# Editing a minibinder against D-alanine--poly(phosphoribitol) ligase subunit 2

The target was D-alanine--poly(phosphoribitol) ligase subunit 2 from Cyanophyceae.

Target sequence: MTAEEIKPKIYSVVLSILPNTTEDQIADDSDIFALGLDSVNAMNLIFQLQDEFGVQFDMGEINLDNFRTVANIEELLKSKQSA

Starting minibinder: SNELEDEEFEEKYAKKDPLQYLYVKVFRRLEKFVEKNGSVSEEEAMKILEEVKKSFSEEELRKLREKGVNDKKFVRMGLQVHKMFEEFKASR

A model of the two together, with the target as the first chain:
Amino acid sequence: MTAEEIKPKIYSVVLSILPNTTEDQIADDSDIFALGLDSVNAMNLIFQLQDEFGVQFDMGEINLDNFRTVANIEELLKSKQSA
Amino acid sequence: SNELEDEEFEEKYAKKDPLQYLYVKVFRRLEKFVEKNGSVSEEEAMKILEEVKKSFSEEELRKLREKGVNDKKFVRMGLQVHKMFEEFKASR
């Protein structure tokens, strides 16, 4: 998967998890948790990202610094796919 | 009072994906357990997962295995997600 395909796929997953959020309400730096991500949907987000990108997140990687925004998730996924 | 919320929740998740339904059932029980007991160990969370899975059909359990969902990893991830939300609440 190319770097250009990563961000659109992240947006697709996040928008599917946040059903009351539309494309124009979210940007790279939007706080996904403040937009209404709950604990159940956060688990779904993580599993869907792992499935979509073929990665496995370590427990230490599951934290706010890595998952709070699309930009955070993108940087994490880039690091997982390059390493 | 919670009957309508439960029906809406089940319809939303059960029709879309049995894995999402598993997440909902387990996570709600984990949260109730932590609320009552103050914390939850990995062993206690594994027991909750096992009990929830008893209500699942063989077809649903097969789908979970096909997605590569491992019980221990599922539980550890759920506990870590709980911690992440505690961090978020503390940051607000």
């Amino acid at each position: 998967m190319t770097a250009e395909e990563i961000k659109p796929k992240i947006y697709s997953v996040v928008l599917s998890i946040l059903p009351n959020t539309t494309e124009d309400q979210i940007a790279d730096d939007s706080d996904i948790f403040a937009l209404g991500l709950d604990s159940v949907n956060a688990m779904n987000l993580i599993f869907q990202l792992q499935d979509e990108f073929g990665v496995q997140f370590d427990m230490g990687e599951i934290n706010l610094d890595n998952f709070r925004t699309v930009a955070n998730i993108e940087e994490l996924l880039k690091s997982k796919q390059s390493a | 009072s919670n009957e309508l919320e439960d029906e809406e929740f089940e319809e939303k998740y059960a029709k879309k994906d049995p894995l999402q339904y598993l997440y909902v059932k387990v996570f709600r029980r984990l949260e109730k357990f932590v609320e009552k007991n103050g914390s939850v160990s990995e062993e206690e969370a594994m027991k909750i997962l096992e009990e929830v899975k008893k209500s699942f059909s063989e077809e649903e359990l097969r789908k979970l295995r096909e997605k590569g969902v491992n019980d221990k990893k599922f539980v550890r991830m759920g506990l870590q997600v709980h911690k992440m939300f505690e961090e978020f609440k503390a940051s607000r």

All structures and outcomes below were computer predictions, and none was measured in a laboratory.

## 1. F74L and F85I

The first round combined F74L and F85I, which were predicted to improve binding. Both replaced an aromatic ring in binder helix 5 with a smaller aliphatic side chain. Leu74 kept contact with the target's Phe47 but gave up Met43. Ile85 stayed against target Phe33, Asp38 and Ser39 while releasing Leu37 and Ala42.

In binder helix 2, Tyr23 gained a hydrogen bond to target Asn44, Glu31 lost one to Ser39, and Phe27 lost contact with Val40. The smaller side chains may have let the helices settle more comfortably, although neither edit could be credited separately. This design became the current lead.

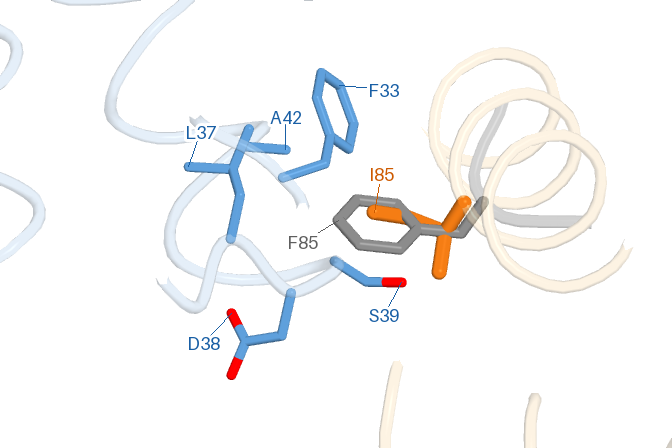
F85I beside target Phe33, Leu37, Asp38, Ser39 and Ala42, with the old side chain in gray, the new one in orange and target residues in blue. Only one of the repeated predictions is pictured each time, with dashes for its possible hydrogen bonds; some don't hold up in repeat predictions, and the text doesn't count them.

## 2. Y23M

With Y23M in place, the current lead was outperformed in predicted binding. Tyr23, in binder helix 2, had rested against the target's Met43, Asn44 and Phe47. Met23 kept the hydrophobic partners and dropped Asn44, hydrogen bond included. Binder Phe27 regained target Val40, while Ile85 left Ser39. A flexible, nonpolar side chain apparently suited this patch better than a rigid ring with a hydroxyl. The edit was carried forward in the new lead.

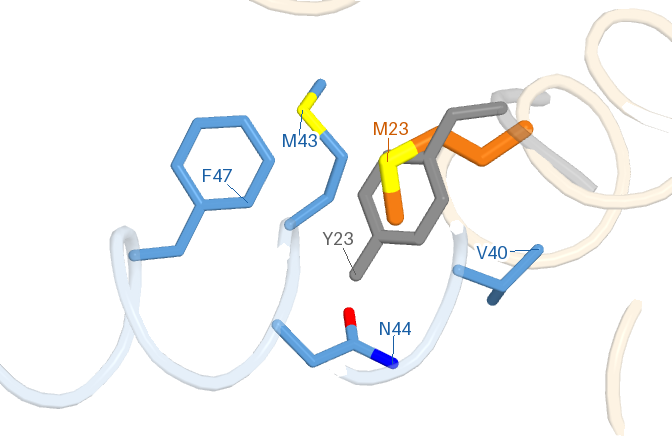
Y23M with target Val40, Met43, Asn44 and Phe47.

## 3. I85V

Incorporating I85V left the expected affinity about the same. Binder Ile85 had touched the target's Phe33 and Asp38, whereas the shorter Val85 touched Ser39 instead. Together with round 1, this suggested that the position did not need a large side chain or extensive packing. The current lead kept isoleucine.

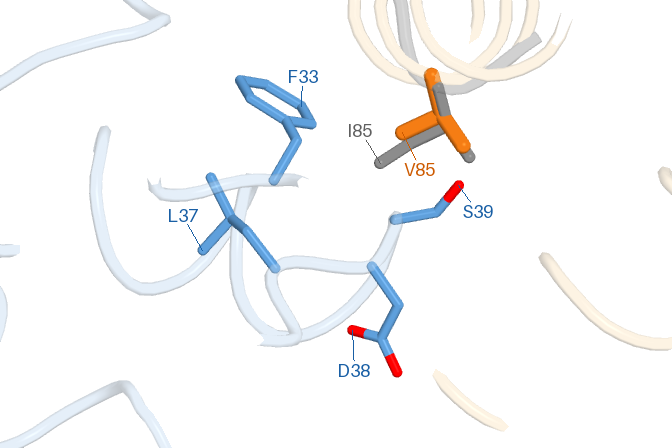
I85V with target Phe33, Leu37, Asp38 and Ser39.

## 4. Q80W

Carrying Q80W, the binder was predicted to bind worse than the current lead. Gln80, in binder helix 5, had lain against the target's Met59 and Ile62 and hydrogen-bonded to the Ile62 backbone. Tryptophan preserved the packing but not the bond. Binder Met77 also lost target Met59, and Gln20 kept touching Asn44 without its hydrogen bond. New contacts, including binder Glu87 with target Leu64, did not compensate. The glutamine amide probably satisfied a backbone group that the indole could not, and the edit was dropped.

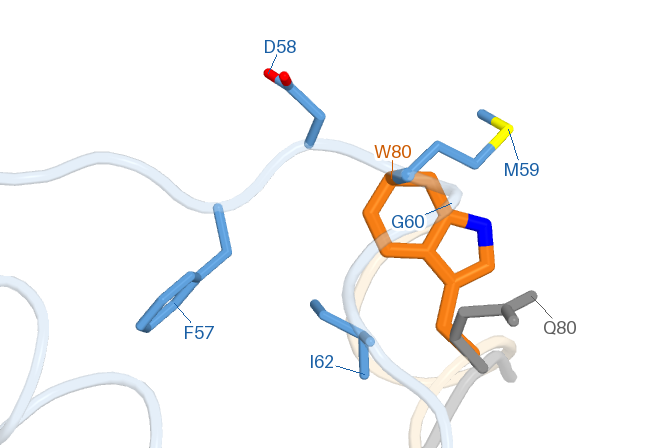
Q80W with target Phe57, Asp58, Met59, Gly60 and Ile62.

## 5. L74V

Next came L74V, which sharply worsened predicted binding. Binder Leu74 had reached the target's Phe47, but Val74 made no stable contact with the target. Phenylalanine and leucine had both spanned this gap, so valine was probably too short. Its branching close to the backbone is also less favorable in a helix. Leucine stayed.

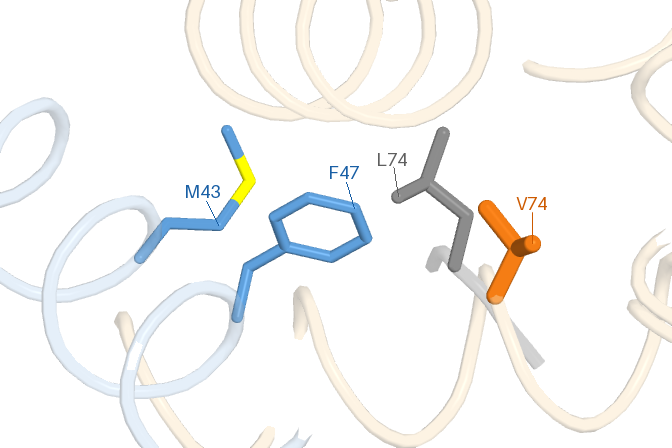
L74V with target Met43 and Phe47.

## 6. M23Y and F88Y

When M23Y and F88Y were applied, the current lead remained the better predicted binder. Tyr23 recovered its hydrogen bond to the target's Asn44. Near the end of binder helix 5, Phe88 had contacted target Phe33, Ala34 and Leu64. Tyr88 exchanged the Ala34 packing for a hydrogen bond to that residue's backbone and reached Arg68, while binder Ser91 lost its bond to Arg68. Since Y23M alone had helped in round 2, its reversal was a likely contributor to the decline. Neither edit was kept.

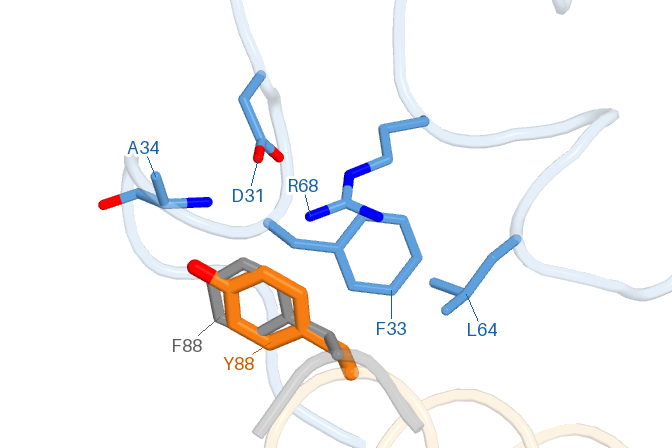
F88Y with target Asp31, Phe33, Ala34, Leu64 and Arg68.

## 7. M77I and M84L

Incorporating M77I and M84L reduced the modelled affinity. Both methionines extended from binder helix 5 into the target's hydrophobic surface. Met77 had touched target Met43, Ile46, Phe47, Met59 and Ile62, and isoleucine lost Ile46. Met84 had touched target Phe33, Ile62, Asn63, Leu64 and Phe67, and leucine lost Phe67. Binder Leu74 picked up target Met43, but Gln20 lost its bond to Asn44. The branched replacements seemed to lack methionine's reach, though their separate costs were unresolved. The pair was discarded.

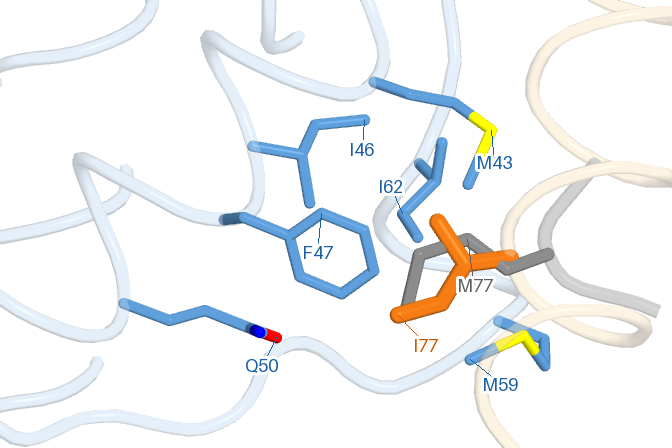
M77I with target Met43, Ile46, Phe47, Gln50, Met59 and Ile62.

## 8. L19I

Carrying L19I, the binder was expected to bind less well than the current lead. Leucine and isoleucine both met the target's Phe47 from binder helix 2, and no contact was lost, so the contacts did not explain the result. Binder Ile85 regained target Ser39, a change that recurred in many variants and said little about outcome. Leu19 was retained.

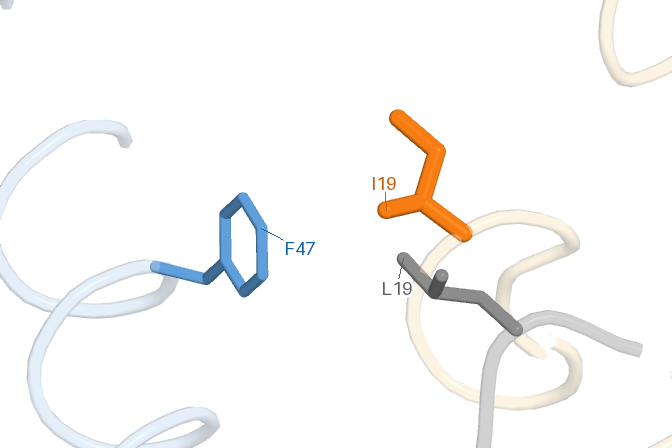
L19I with target Phe47.

## 9. V24M and M77I

This round paired V24M with M77I and gave weaker predicted binding. Val24, in binder helix 2, had sat against the target's Val40, which the longer Met24 only grazed. Ile77 kept all of methionine's target partners this time, including Ile46, so the loss of that contact in round 7 was not inevitable. Binder Leu74 again gained target Met43, and Gln20 again lost its bond to Asn44. Either edit could have been responsible, and neither was adopted.

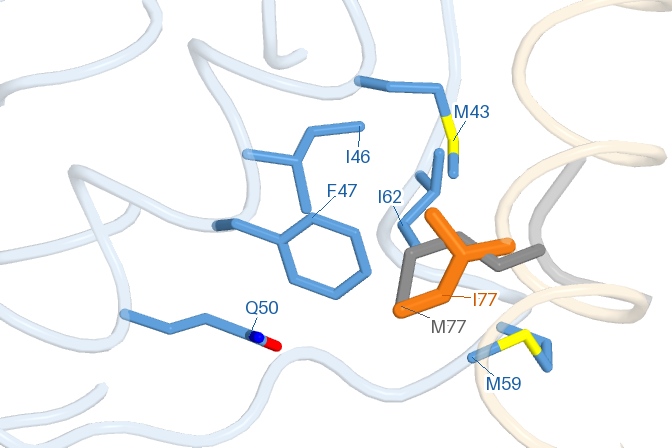
M77I with target Met43, Ile46, Phe47, Gln50, Met59 and Ile62.

## 10. Q20E and F88Y

With Q20E and F88Y, the variant roughly matched the current lead in predicted binding. In binder helix 2, Glu20 gave up glutamine's hydrogen bond to the target's Asn44 and merely brushed Val40. Tyr88 kept phenylalanine's partners, added target Arg68 and bonded to the Ala34 backbone, while binder Ser91 lost its bond to Arg68. Both edits may have been tolerated, or their effects may have cancelled. The lead was unchanged.

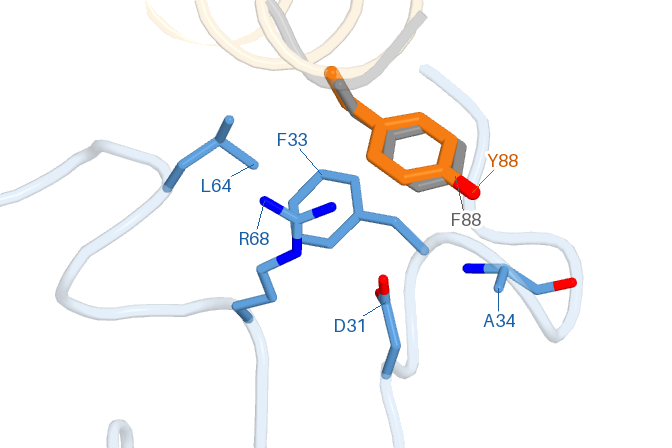
F88Y with target Asp31, Phe33, Ala34, Leu64 and Arg68.

## 11. F88L

Incorporating F88L greatly reduced the computed affinity. Binder Phe88 had covered the target's Phe33, Ala34 and Leu64, whereas leucine held only Phe33. The hydrogen bonds from binder Gln20 to target Asn44 and from binder Ser91 to target Arg68 also disappeared. Both had been absent in round 10 without an overall penalty, which pointed to the missing ring as the main cause. A broad aromatic face appeared necessary here, and Phe88 stayed.

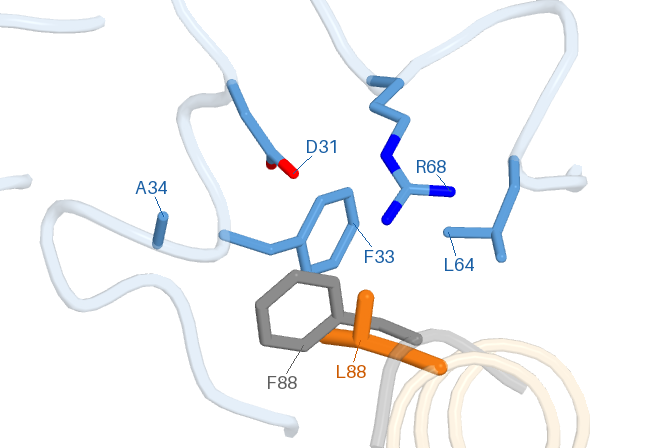
F88L with target Asp31, Phe33, Ala34, Leu64 and Arg68.

## 12. Q80V and H82N

Carrying Q80V and H82N, the binder was predicted to bind far worse than the current lead. Val80 still met the target's Met59 and Ile62, but its side chain could not hydrogen-bond to the Ile62 backbone. Further along binder helix 5, histidine and asparagine at position 82 both made only marginal contact with target Ser39. Binder Met77 lost target Ile46. The result fitted the role inferred for Gln80 in round 4, although H82N could have contributed. Both edits were dropped.

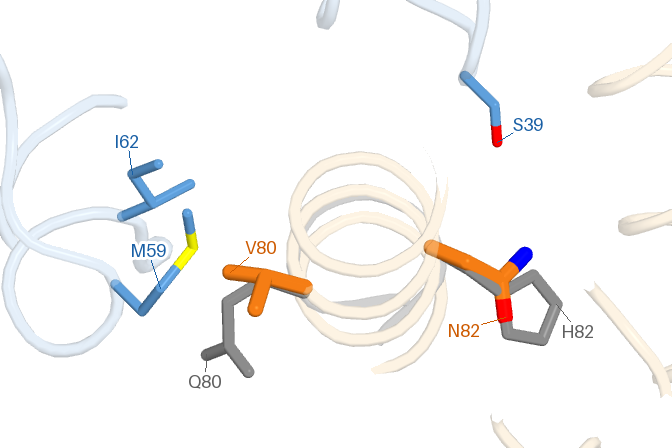
Q80V and H82N with target Ser39, Met59 and Ile62.

## 13. M77F and E87V

The combination of M77F and E87V markedly worsened predicted binding. Binder Phe77 touched the same target residues as methionine, and Val87 made firmer contact with target Leu64 than glutamate had. The contacts therefore did not account for the decline. A rigid ring may have fitted poorly at position 77, or valine may have weakened helix 5. Neither edit was carried forward.

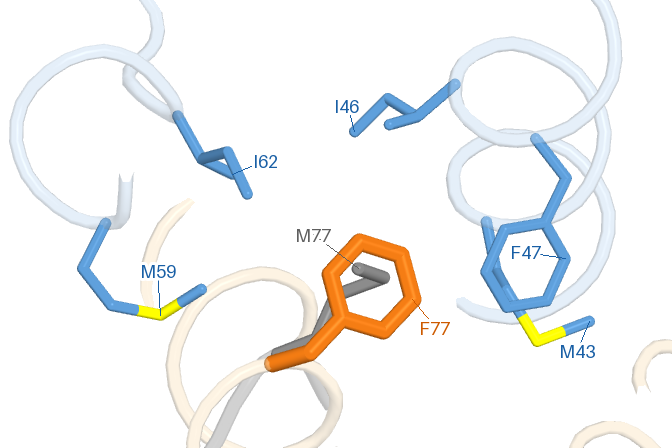
M77F with target Met43, Ile46, Phe47, Met59 and Ile62.

## 14. R76F and F88K

Once R76F and F88K were introduced, the current lead was by far the better predicted binder. Arg76, in binder helix 5, had lain against the target's Met59, and Phe88 against Phe33, Ala34 and Leu64. The variant could not be placed reliably on the target, so its contacts were unknown. Putting a charged lysine on a hydrophobic patch near target Arg68 was a plausible cause, given round 11, but the effect of R76F was not separated. The pair was rejected.

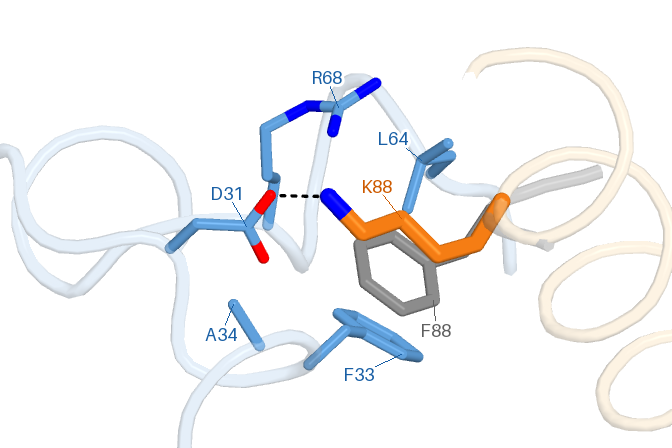
F88K with target Asp31, Phe33, Ala34, Leu64 and Arg68.

## 15. Q20T and F27L

Incorporating Q20T and F27L, both in binder helix 2, lowered the expected affinity. Thr20 touched the target's Phe47 in place of glutamine's hydrogen bond to Asn44. Leu27 kept target Ser39 and Met43 but lost Val40, and binder Met77 lost target Ile46. Because the Asn44 bond had seemed dispensable in round 10, reduced coverage at position 27 was a reasonable but unproven explanation. The lead kept both original residues.

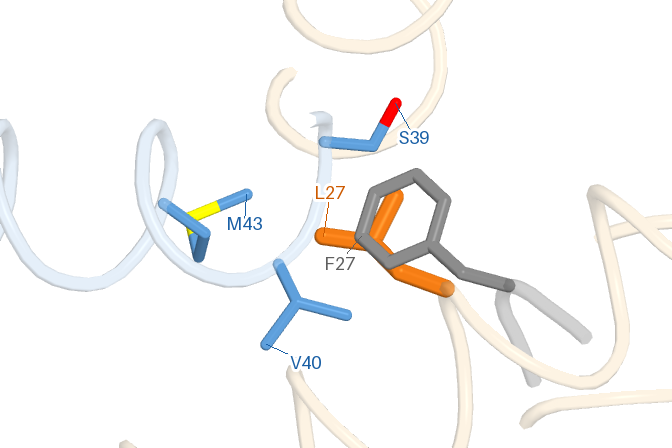
F27L with target Ser39, Val40 and Met43.

## 16. E31T

Carrying E31T, the binder fell below the current lead in modelled binding. Glu31, in binder helix 2, formed a hydrogen bond to the target's Ser39 in the lead, although that bond had been missing in round 1. Thr31 made no lasting target contact, and binder Gln20 lost its bond to target Asn44. Threonine was probably too short to reach the serine, and it favors helices less than glutamate does. Glu31 was retained.

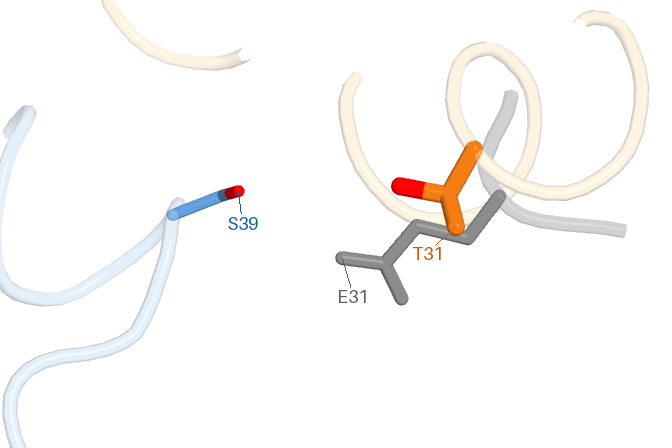
E31T with target Ser39.

## 17. M77W and M84V

M77W and M84V together weakened predicted binding severely. Binder Trp77 kept the target's Met43, Phe47 and Ile62 and reached Gln50, but lost Ile46 and Met59. Val84, like leucine in round 7, failed to reach target Phe67. Binder Ser91 also lost its bond to target Arg68. One side chain may have been too bulky and the other too short, but their effects could not be separated. Both methionines stayed.

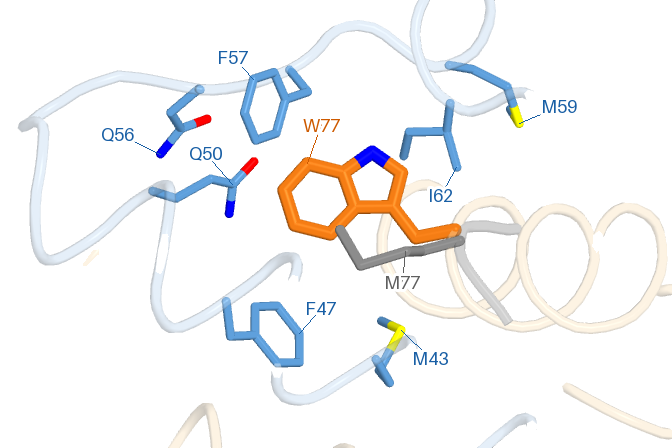
M77W with target Met43, Phe47, Gln50, Gln56, Phe57, Met59 and Ile62.

## 18. V81L and F88Y

With V81L and F88Y, the variant fell far short of the current lead in predicted binding. Val81, in binder helix 5, had touched the target's Ser39 and Met43. Leu81 left Ser39 and extended to Ala42, Ile46 and Ile62, while neighboring binder Met77 lost Ile46. Tyr88 behaved as in round 6, bonding to the target's Ala34 backbone as binder Ser91 lost its bond to Arg68. Since F88Y had appeared in a neutral variant in round 10, crowding by Leu81 was the likelier cause. Neither edit was kept.

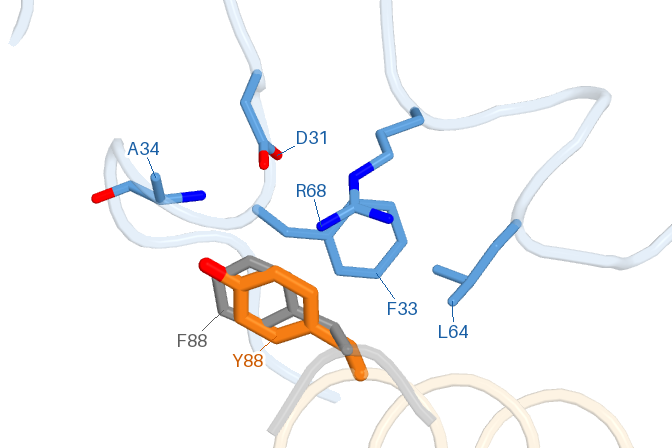
F88Y with target Asp31, Phe33, Ala34, Leu64 and Arg68.

## The final design and what the target favored

The best design was the lead from round 2, carrying Y23M, F74L and F85I. It was predicted to bind far better than the starting design, with a confidently modelled interface.

Final sequence: SNELEDEEFEEKYAKKDPLQYLMVKVFRRLEKFVEKNGSVSEEEAMKILEEVKKSFSEEELRKLREKGVNDKKLVRMGLQVHKMIEEFKASR

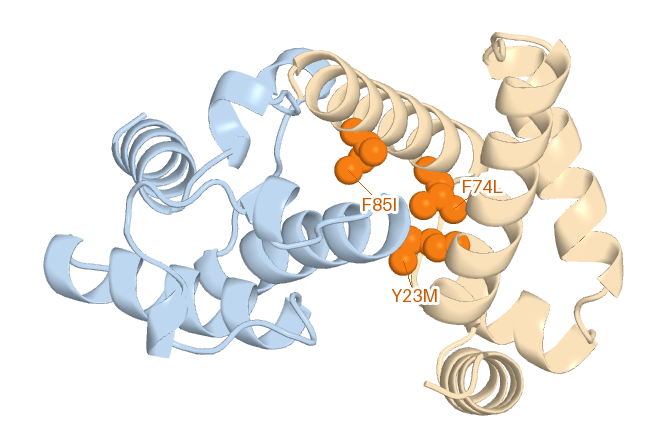
The final complex, with the target in pale blue, the binder in pale orange and side chains that differ from the start as orange spheres.

The predictions favored closely fitted hydrophobic side chains on binder helices 2 and 5. Around the target's Met43 and Phe47, they preferred Leu19, a flexible Met23 and a residue at position 74 with at least leucine's reach. Binder Phe88 supplied an aromatic face for target Phe33, Ala34 and Leu64, with tyrosine possibly tolerated. Binder position 85 accepted isoleucine or valine.

Evidence from paired edits also favored binder Met77 among target Met43, Ile46, Phe47, Met59 and Ile62, and binder Met84 reaching target Phe67. It likewise supported compact valines at binder positions 24 and 81 and a ring at position 27.

Among polar contacts, the predictions best supported binder Gln80 bonding to the target's Ile62 backbone and binder Glu31 reaching target Ser39. Bonds to target Asn44 and Arg68 appeared more negotiable.

The changes to avoid, by these predictions, were shortening position 74, removing the ring at 88, and losing the polar reach of 80 or 31. Enlarging 77 or 81 was also suspect, and extra contacts alone did not indicate better predicted binding.